# Fitting a nanobody to the helical face of an HPt domain

How does a binder cover oily side chains while also satisfying the polar and charged groups beside them? That is the problem posed by a largely helical site on the HPt domain-containing protein from Tyzzerella sp. An114, where phenylalanines and leucines lie among asparagines, arginines and a lysine.

The target sequence, possibly one domain of the protein: MPMILKELSEILNIDLATTVARFGNNEMLFVRFIKKFPNDKTYSALCEAVENKDYKAIETSAHTLKGIAANLGLSEIQSFSDNIVIAVRNEKYDDIGELFVTLKSVYQKAIDAISCLE

The starting nanobody: EVKLVESGGGLVQPGGSLRLSCAASGSGPSLEVGGWYRQTPGKQRDLVADIYDDGEMGYGDSVKGRFTISRDNTKNTVYLQMNSLKPEDTAVYYCYGVTSLAQVYWGQGTQVTVSS

Residues are numbered sequentially along each chain, not by an antibody scheme. All structures here are predicted, and every effect on binding is a computed judgment of the modelled interface, with nothing measured.

## CDR2 and the target's polar side chains

The first design puts glutamine in place of Asp50, a CDR2 residue with no consistent target contact. The calculation favors it, and it becomes the current lead. Gln50 hydrogen-bonds to target Asn26, probably because its longer side chain reaches a partner that aspartate cannot.

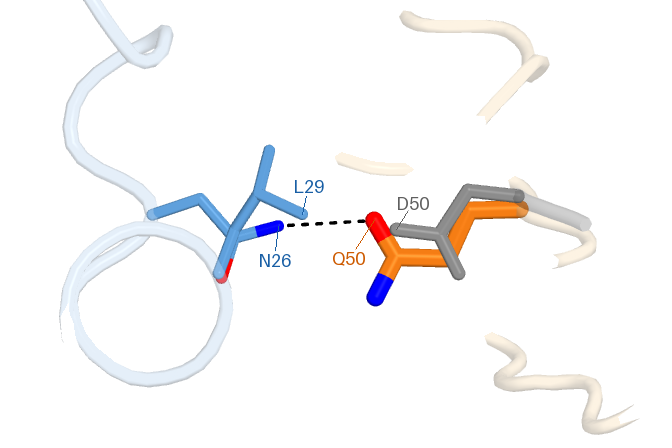
Glutamine (orange) in place of Asp50 (gray), with target Asn26 and Leu29 in blue. Only one of the repeated predictions is pictured each time, with dashes for its possible hydrogen bonds; a bond that most other predictions lack is treated as absent in the text.

Next comes histidine in place of Tyr52, whose ring rests against target Leu29 and Arg32. This mutation is disfavored, so tyrosine stays. His52 keeps Arg32 but loses Leu29, suggesting that the smaller, more polar ring covers the leucine poorly.

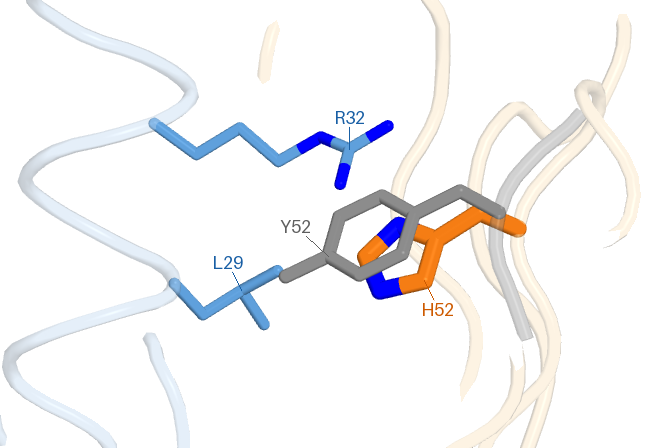
Histidine in place of Tyr52, with target Leu29 and Arg32.

## CDR3 and the hydrophobic patch

Tyrosine in place of Ala102 enlarges a CDR3 residue that touches target Leu72. The calculation disfavors it. Tyr102 contacts target Phe33, Ile68 and Leu72 and makes a backbone hydrogen bond to Asn71, while binder Val98 and Val104 pick up target Phe23 and Arg22, respectively. Despite these additions, the ring may be too bulky for the loop to sit comfortably.

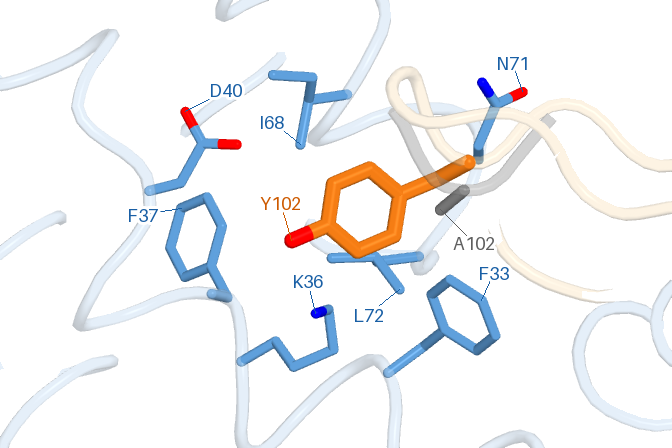
Tyrosine in place of Ala102, with target residues including Phe33, Ile68, Asn71 and Leu72.

Methionine in place of Val104 changes a side chain lying against target Phe23. This design is favored and becomes the current lead. Met104 keeps that contact, while binder Tyr96 loses target Leu29. The contacts do not explain the gain, though a flexible, unbranched chain may fit the phenylalanine better.

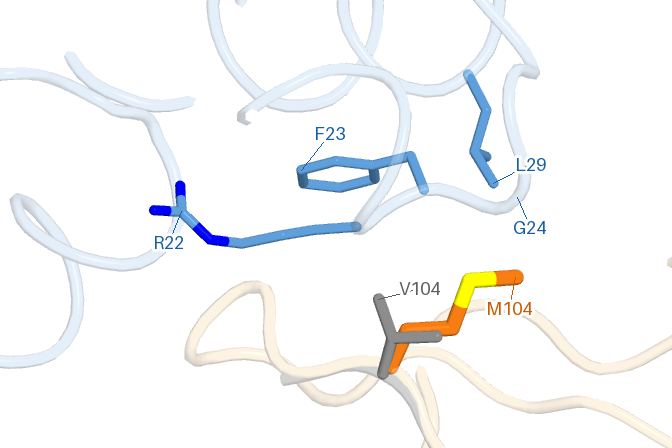
Methionine in place of Val104, with target Arg22, Phe23, Gly24 and Leu29.

Binder Leu101 touches target Ile68 and makes a backbone hydrogen bond to target Asn71. With tyrosine in place of Leu101, the calculation shows no real preference, and leucine stays. Tyr101 preserves both interactions and adds target Thr64, apparently to little benefit.

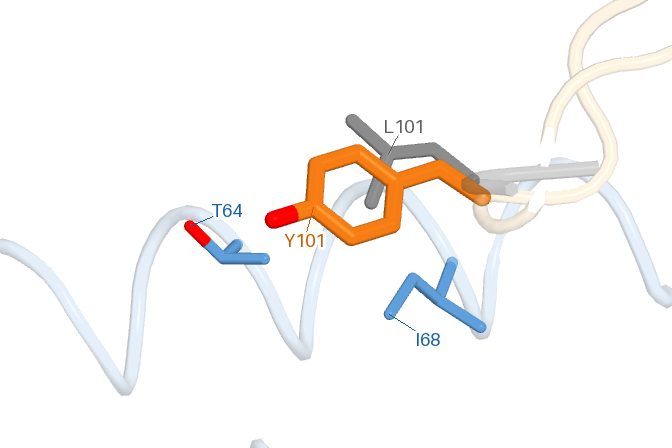
Tyrosine in place of Leu101, with target Thr64 and Ile68.

## Salt bridges and the neighboring nonpolar surface

Aspartate in place of Glu56 shortens a CDR2 residue that forms a salt bridge with target Arg32. The design comes out level with the current lead and is not kept. Asp56 makes the same bridge, so charge seems to matter more than length.

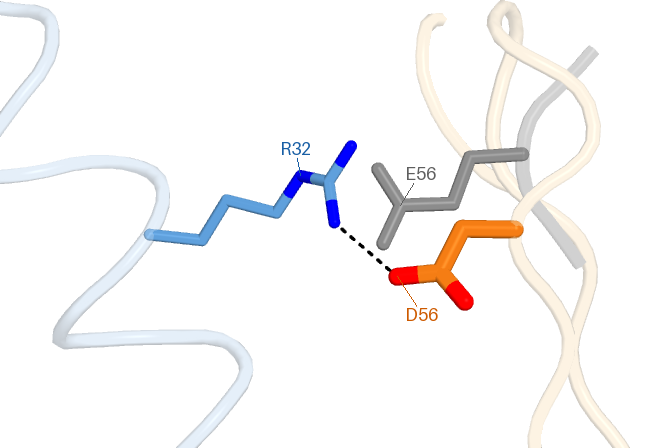
Aspartate in place of Glu56, with target Arg32.

Threonine in place of Ala102 revisits the methyl group beside target Leu72. It is strongly disfavored. Thr102 keeps Leu72, touches target Phe33 and hydrogen-bonds to target Asn71. Size alone cannot explain why it fares worse than tyrosine; branching next to the backbone, or a hydroxyl in oily surroundings, may add to the cost.

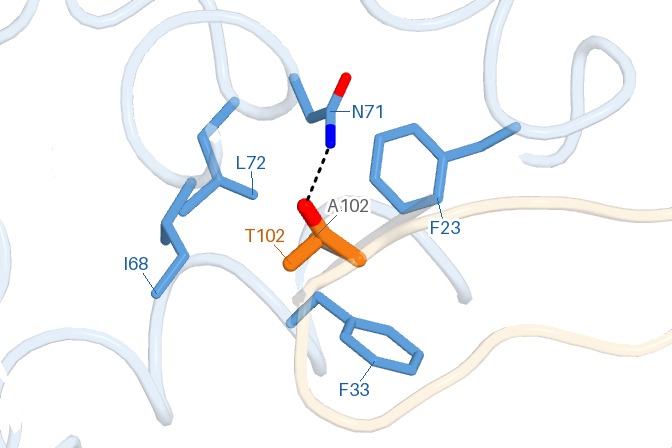
Threonine in place of Ala102, with target residues including Phe33, Asn71 and Leu72.

In CDR1, aspartate in place of Glu32 shortens a residue that leans on target Phe33 and pairs with target Lys36. The calculation is essentially indifferent, and glutamate stays. Asp32 retains both interactions, which probably explains the tie, although binder Tyr37 loses its hydrogen bond to target Asn26.

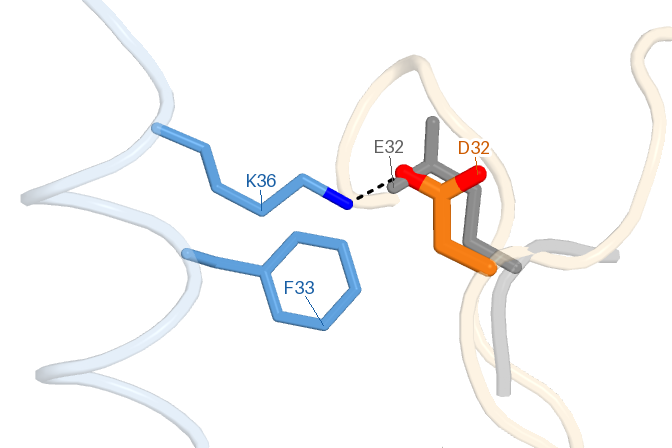
Aspartate in place of Glu32, with target Phe33 and Lys36.

Leucine in place of Met104 offers target Phe23 a different nonpolar partner. The calculation disfavors this heavily. Leu104 touches target Arg22 as well as Phe23, binder Glu32 settles against target Lys36, and binder Ala102 gains a backbone hydrogen bond to target Asn71. None of this explains the drop, but with both valine and leucine trailing methionine, branching may be the problem.

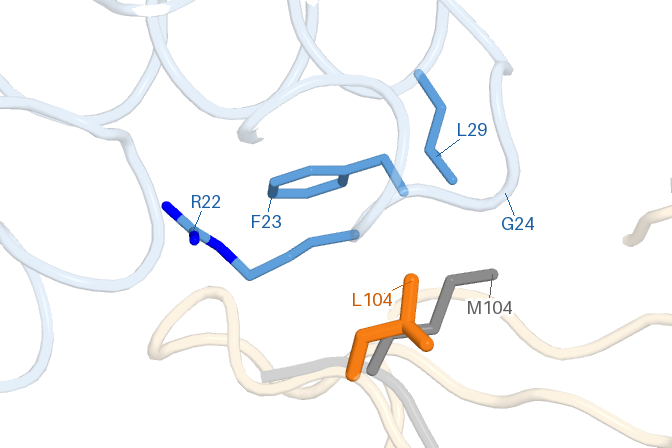
Leucine in place of Met104, with target Arg22, Phe23, Gly24 and Leu29.

Methionine in place of Ala102 brings a flexible chain to the contact with target Leu72. It is disfavored, and alanine remains. Met102 adds target Phe33 and a backbone hydrogen bond to target Asn71. Aromatic, polar and flexible replacements all fall short, which suggests that the loop sits best with very little side chain here.

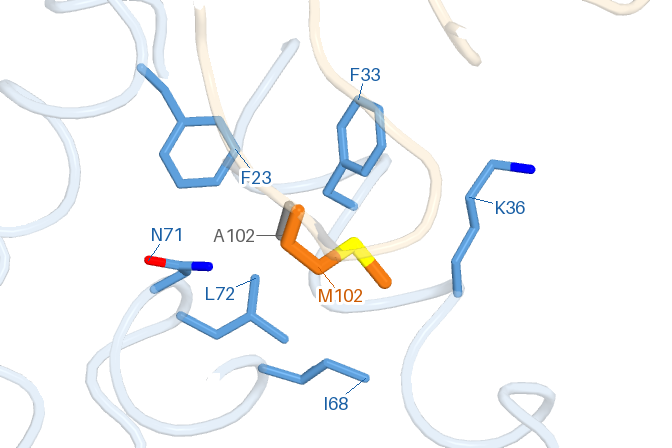
Methionine in place of Ala102, with target residues including Phe33, Asn71 and Leu72.

Glutamine in place of Tyr52 removes the CDR2 ring that spans target Leu29 and Arg32. The calculation disfavors the mutation. Gln52 touches and hydrogen-bonds to Arg32 but, like histidine, misses Leu29. Binder Asp54 and Glu56 lose their salt bridges to Arg32, while binder Ala102 gains target Phe33. Tyrosine may both cover the leucine and help position the arginine.

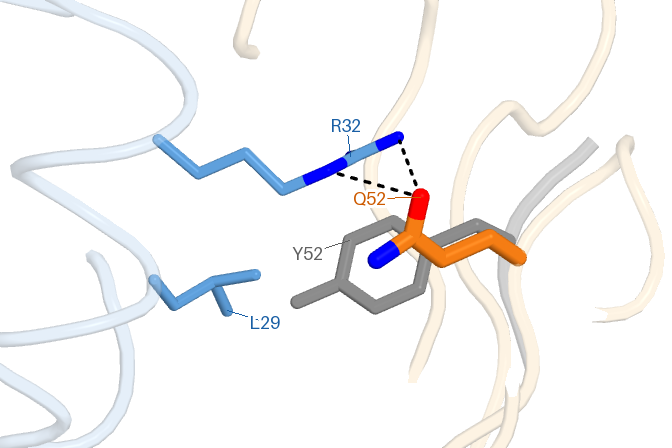
Glutamine in place of Tyr52, with target Leu29 and Arg32.

## CDR3 beside target Ile68

Arginine in place of Leu101 introduces charge where leucine meets target Ile68 and, through a backbone hydrogen bond, Asn71. The result is about even, so the current lead stands. Arg101 keeps both and reaches target Thr64, its hydrocarbon stem probably standing in for leucine.

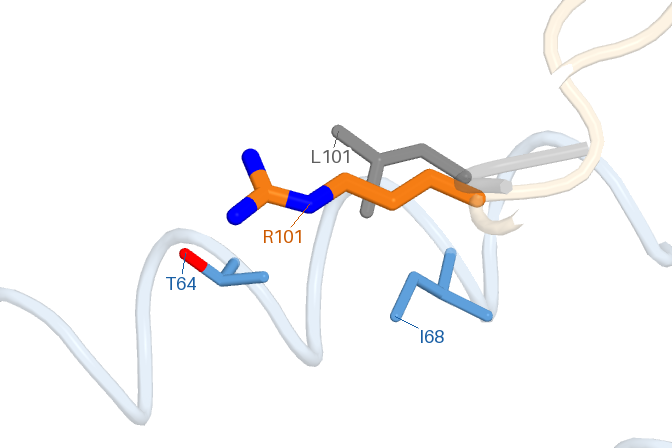
Arginine in place of Leu101, with target Thr64 and Ile68.

Methionine in place of Leu101 presents a neutral, unbranched chain to the same partners. It is neither favored nor disfavored, and leucine is retained. Met101 makes the same contacts as tyrosine and arginine. The backbone hydrogen bond survives every swap, which may explain this position's tolerance.

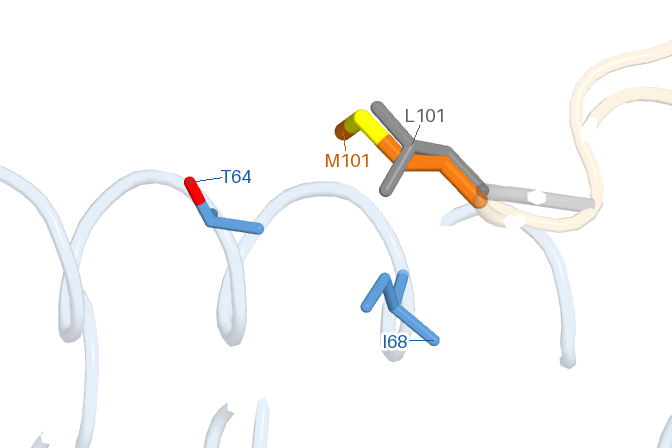
Methionine in place of Leu101, with target Thr64 and Ile68.

## CDR1 and CDR2 around the target's Leu29 helix

Alanine in place of Val33 trims a CDR1 side chain that touches target Leu29 and Phe33. Favored by the calculation, this becomes the current lead. Ala33 keeps only Phe33, while binder Tyr96 regains Leu29. Less bulk may let neighboring residues settle against the helix.

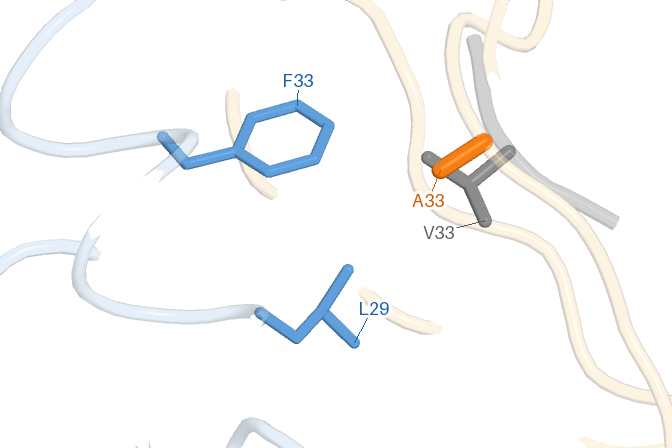
Alanine in place of Val33, with target Leu29 and Phe33.

On this new background, aspartate in place of Glu56 again shortens a salt-bridge partner of target Arg32. The calculation sees little difference, and glutamate stays. The bridge persists, perhaps because arginine is flexible enough to meet either acid.

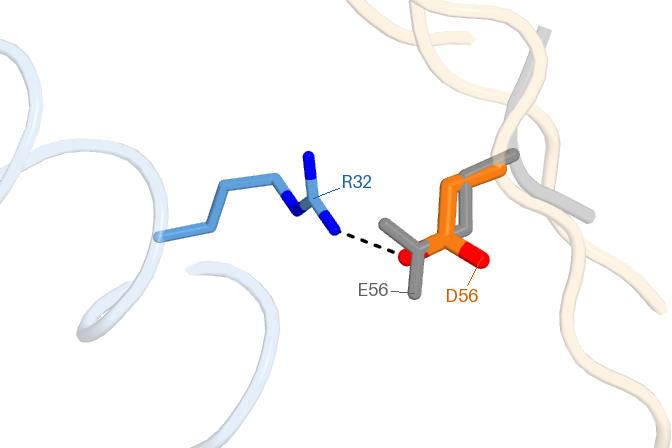
Aspartate in place of Glu56, beside target Arg32.

Methionine in place of Leu31 alters a CDR1 residue with no lasting target contact. The design ties with the current lead and is set aside. Met31 finds no regular partner either, the likely reason so little changes.

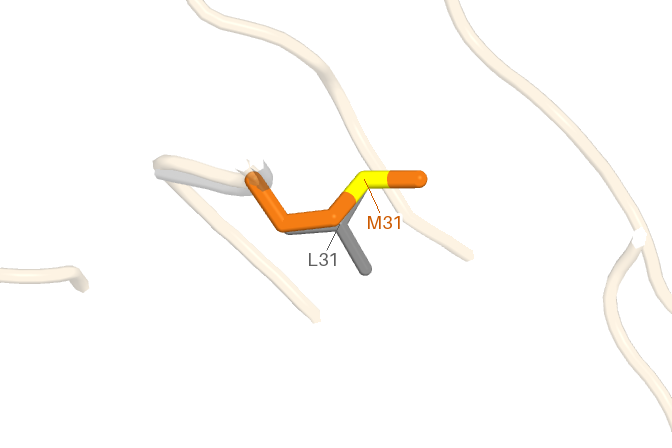
Methionine in place of Leu31, with no target residue near enough to draw.

Asparagine in place of Gly58 adds a side chain at a CDR2 position that does not reliably meet the target. The calculation favors neither version, so glycine remains. Asn58 only grazes target Met28, presumably too lightly to matter.

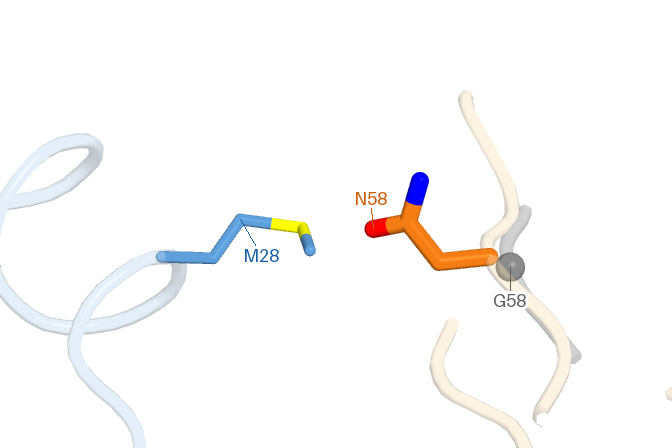
Asparagine in place of Gly58, with target Met28.

## The whole interface

The best design carries glutamine in place of Asp50, methionine in place of Val104 and alanine in place of Val33. The calculation strongly favors it over the starting nanobody and predicts its interface with confidence.

Its sequence: EVKLVESGGGLVQPGGSLRLSCAASGSGPSLEAGGWYRQTPGKQRDLVAQIYDDGEMGYGDSVKGRFTISRDNTKNTVYLQMNSLKPEDTAVYYCYGVTSLAQMYWGQGTQVTVSS

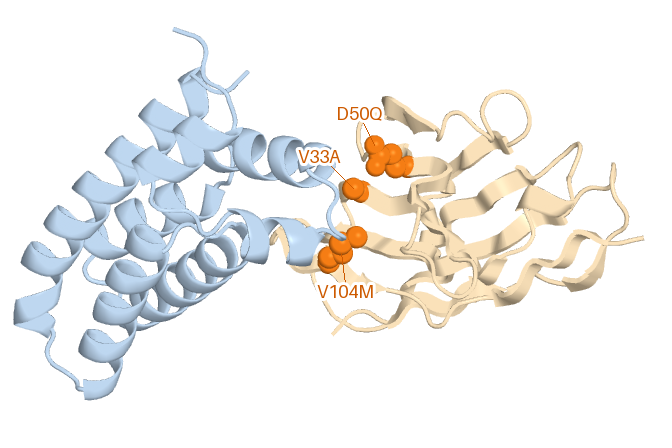
The final complex, with the target pale blue, the binder pale orange and the mutated side chains as orange spheres.

The predictions favor a binder that fits the target's nonpolar surface without crowding it. That means small residues at binder positions 33 and 102, against target Phe33 and Leu72, and flexible methionine at 104, which in the final model touches target Phe23, Gly24 and Leu29. Binder Tyr96, Val98 and Trp106 complete this packing.

For the polar groups, the predictions favor glutamine at binder position 50, which joins Tyr37 in hydrogen-bonding to target Asn26, and tyrosine at 52, across target Leu29 and Arg32. Acids at binder positions 32, 53, 54 and 56 meet the charges of target Arg32 and Lys36, with either acid tolerated at 32 and 56. Binder position 101 accepts varied large side chains while keeping its backbone hydrogen bond to target Asn71.

The mutations to avoid, by these predictions, are enlarging binder Ala102, putting a branched chain at 104 and trading Tyr52 for a smaller polar residue. Additional contacts alone are a poor guide to predicted binding at this site.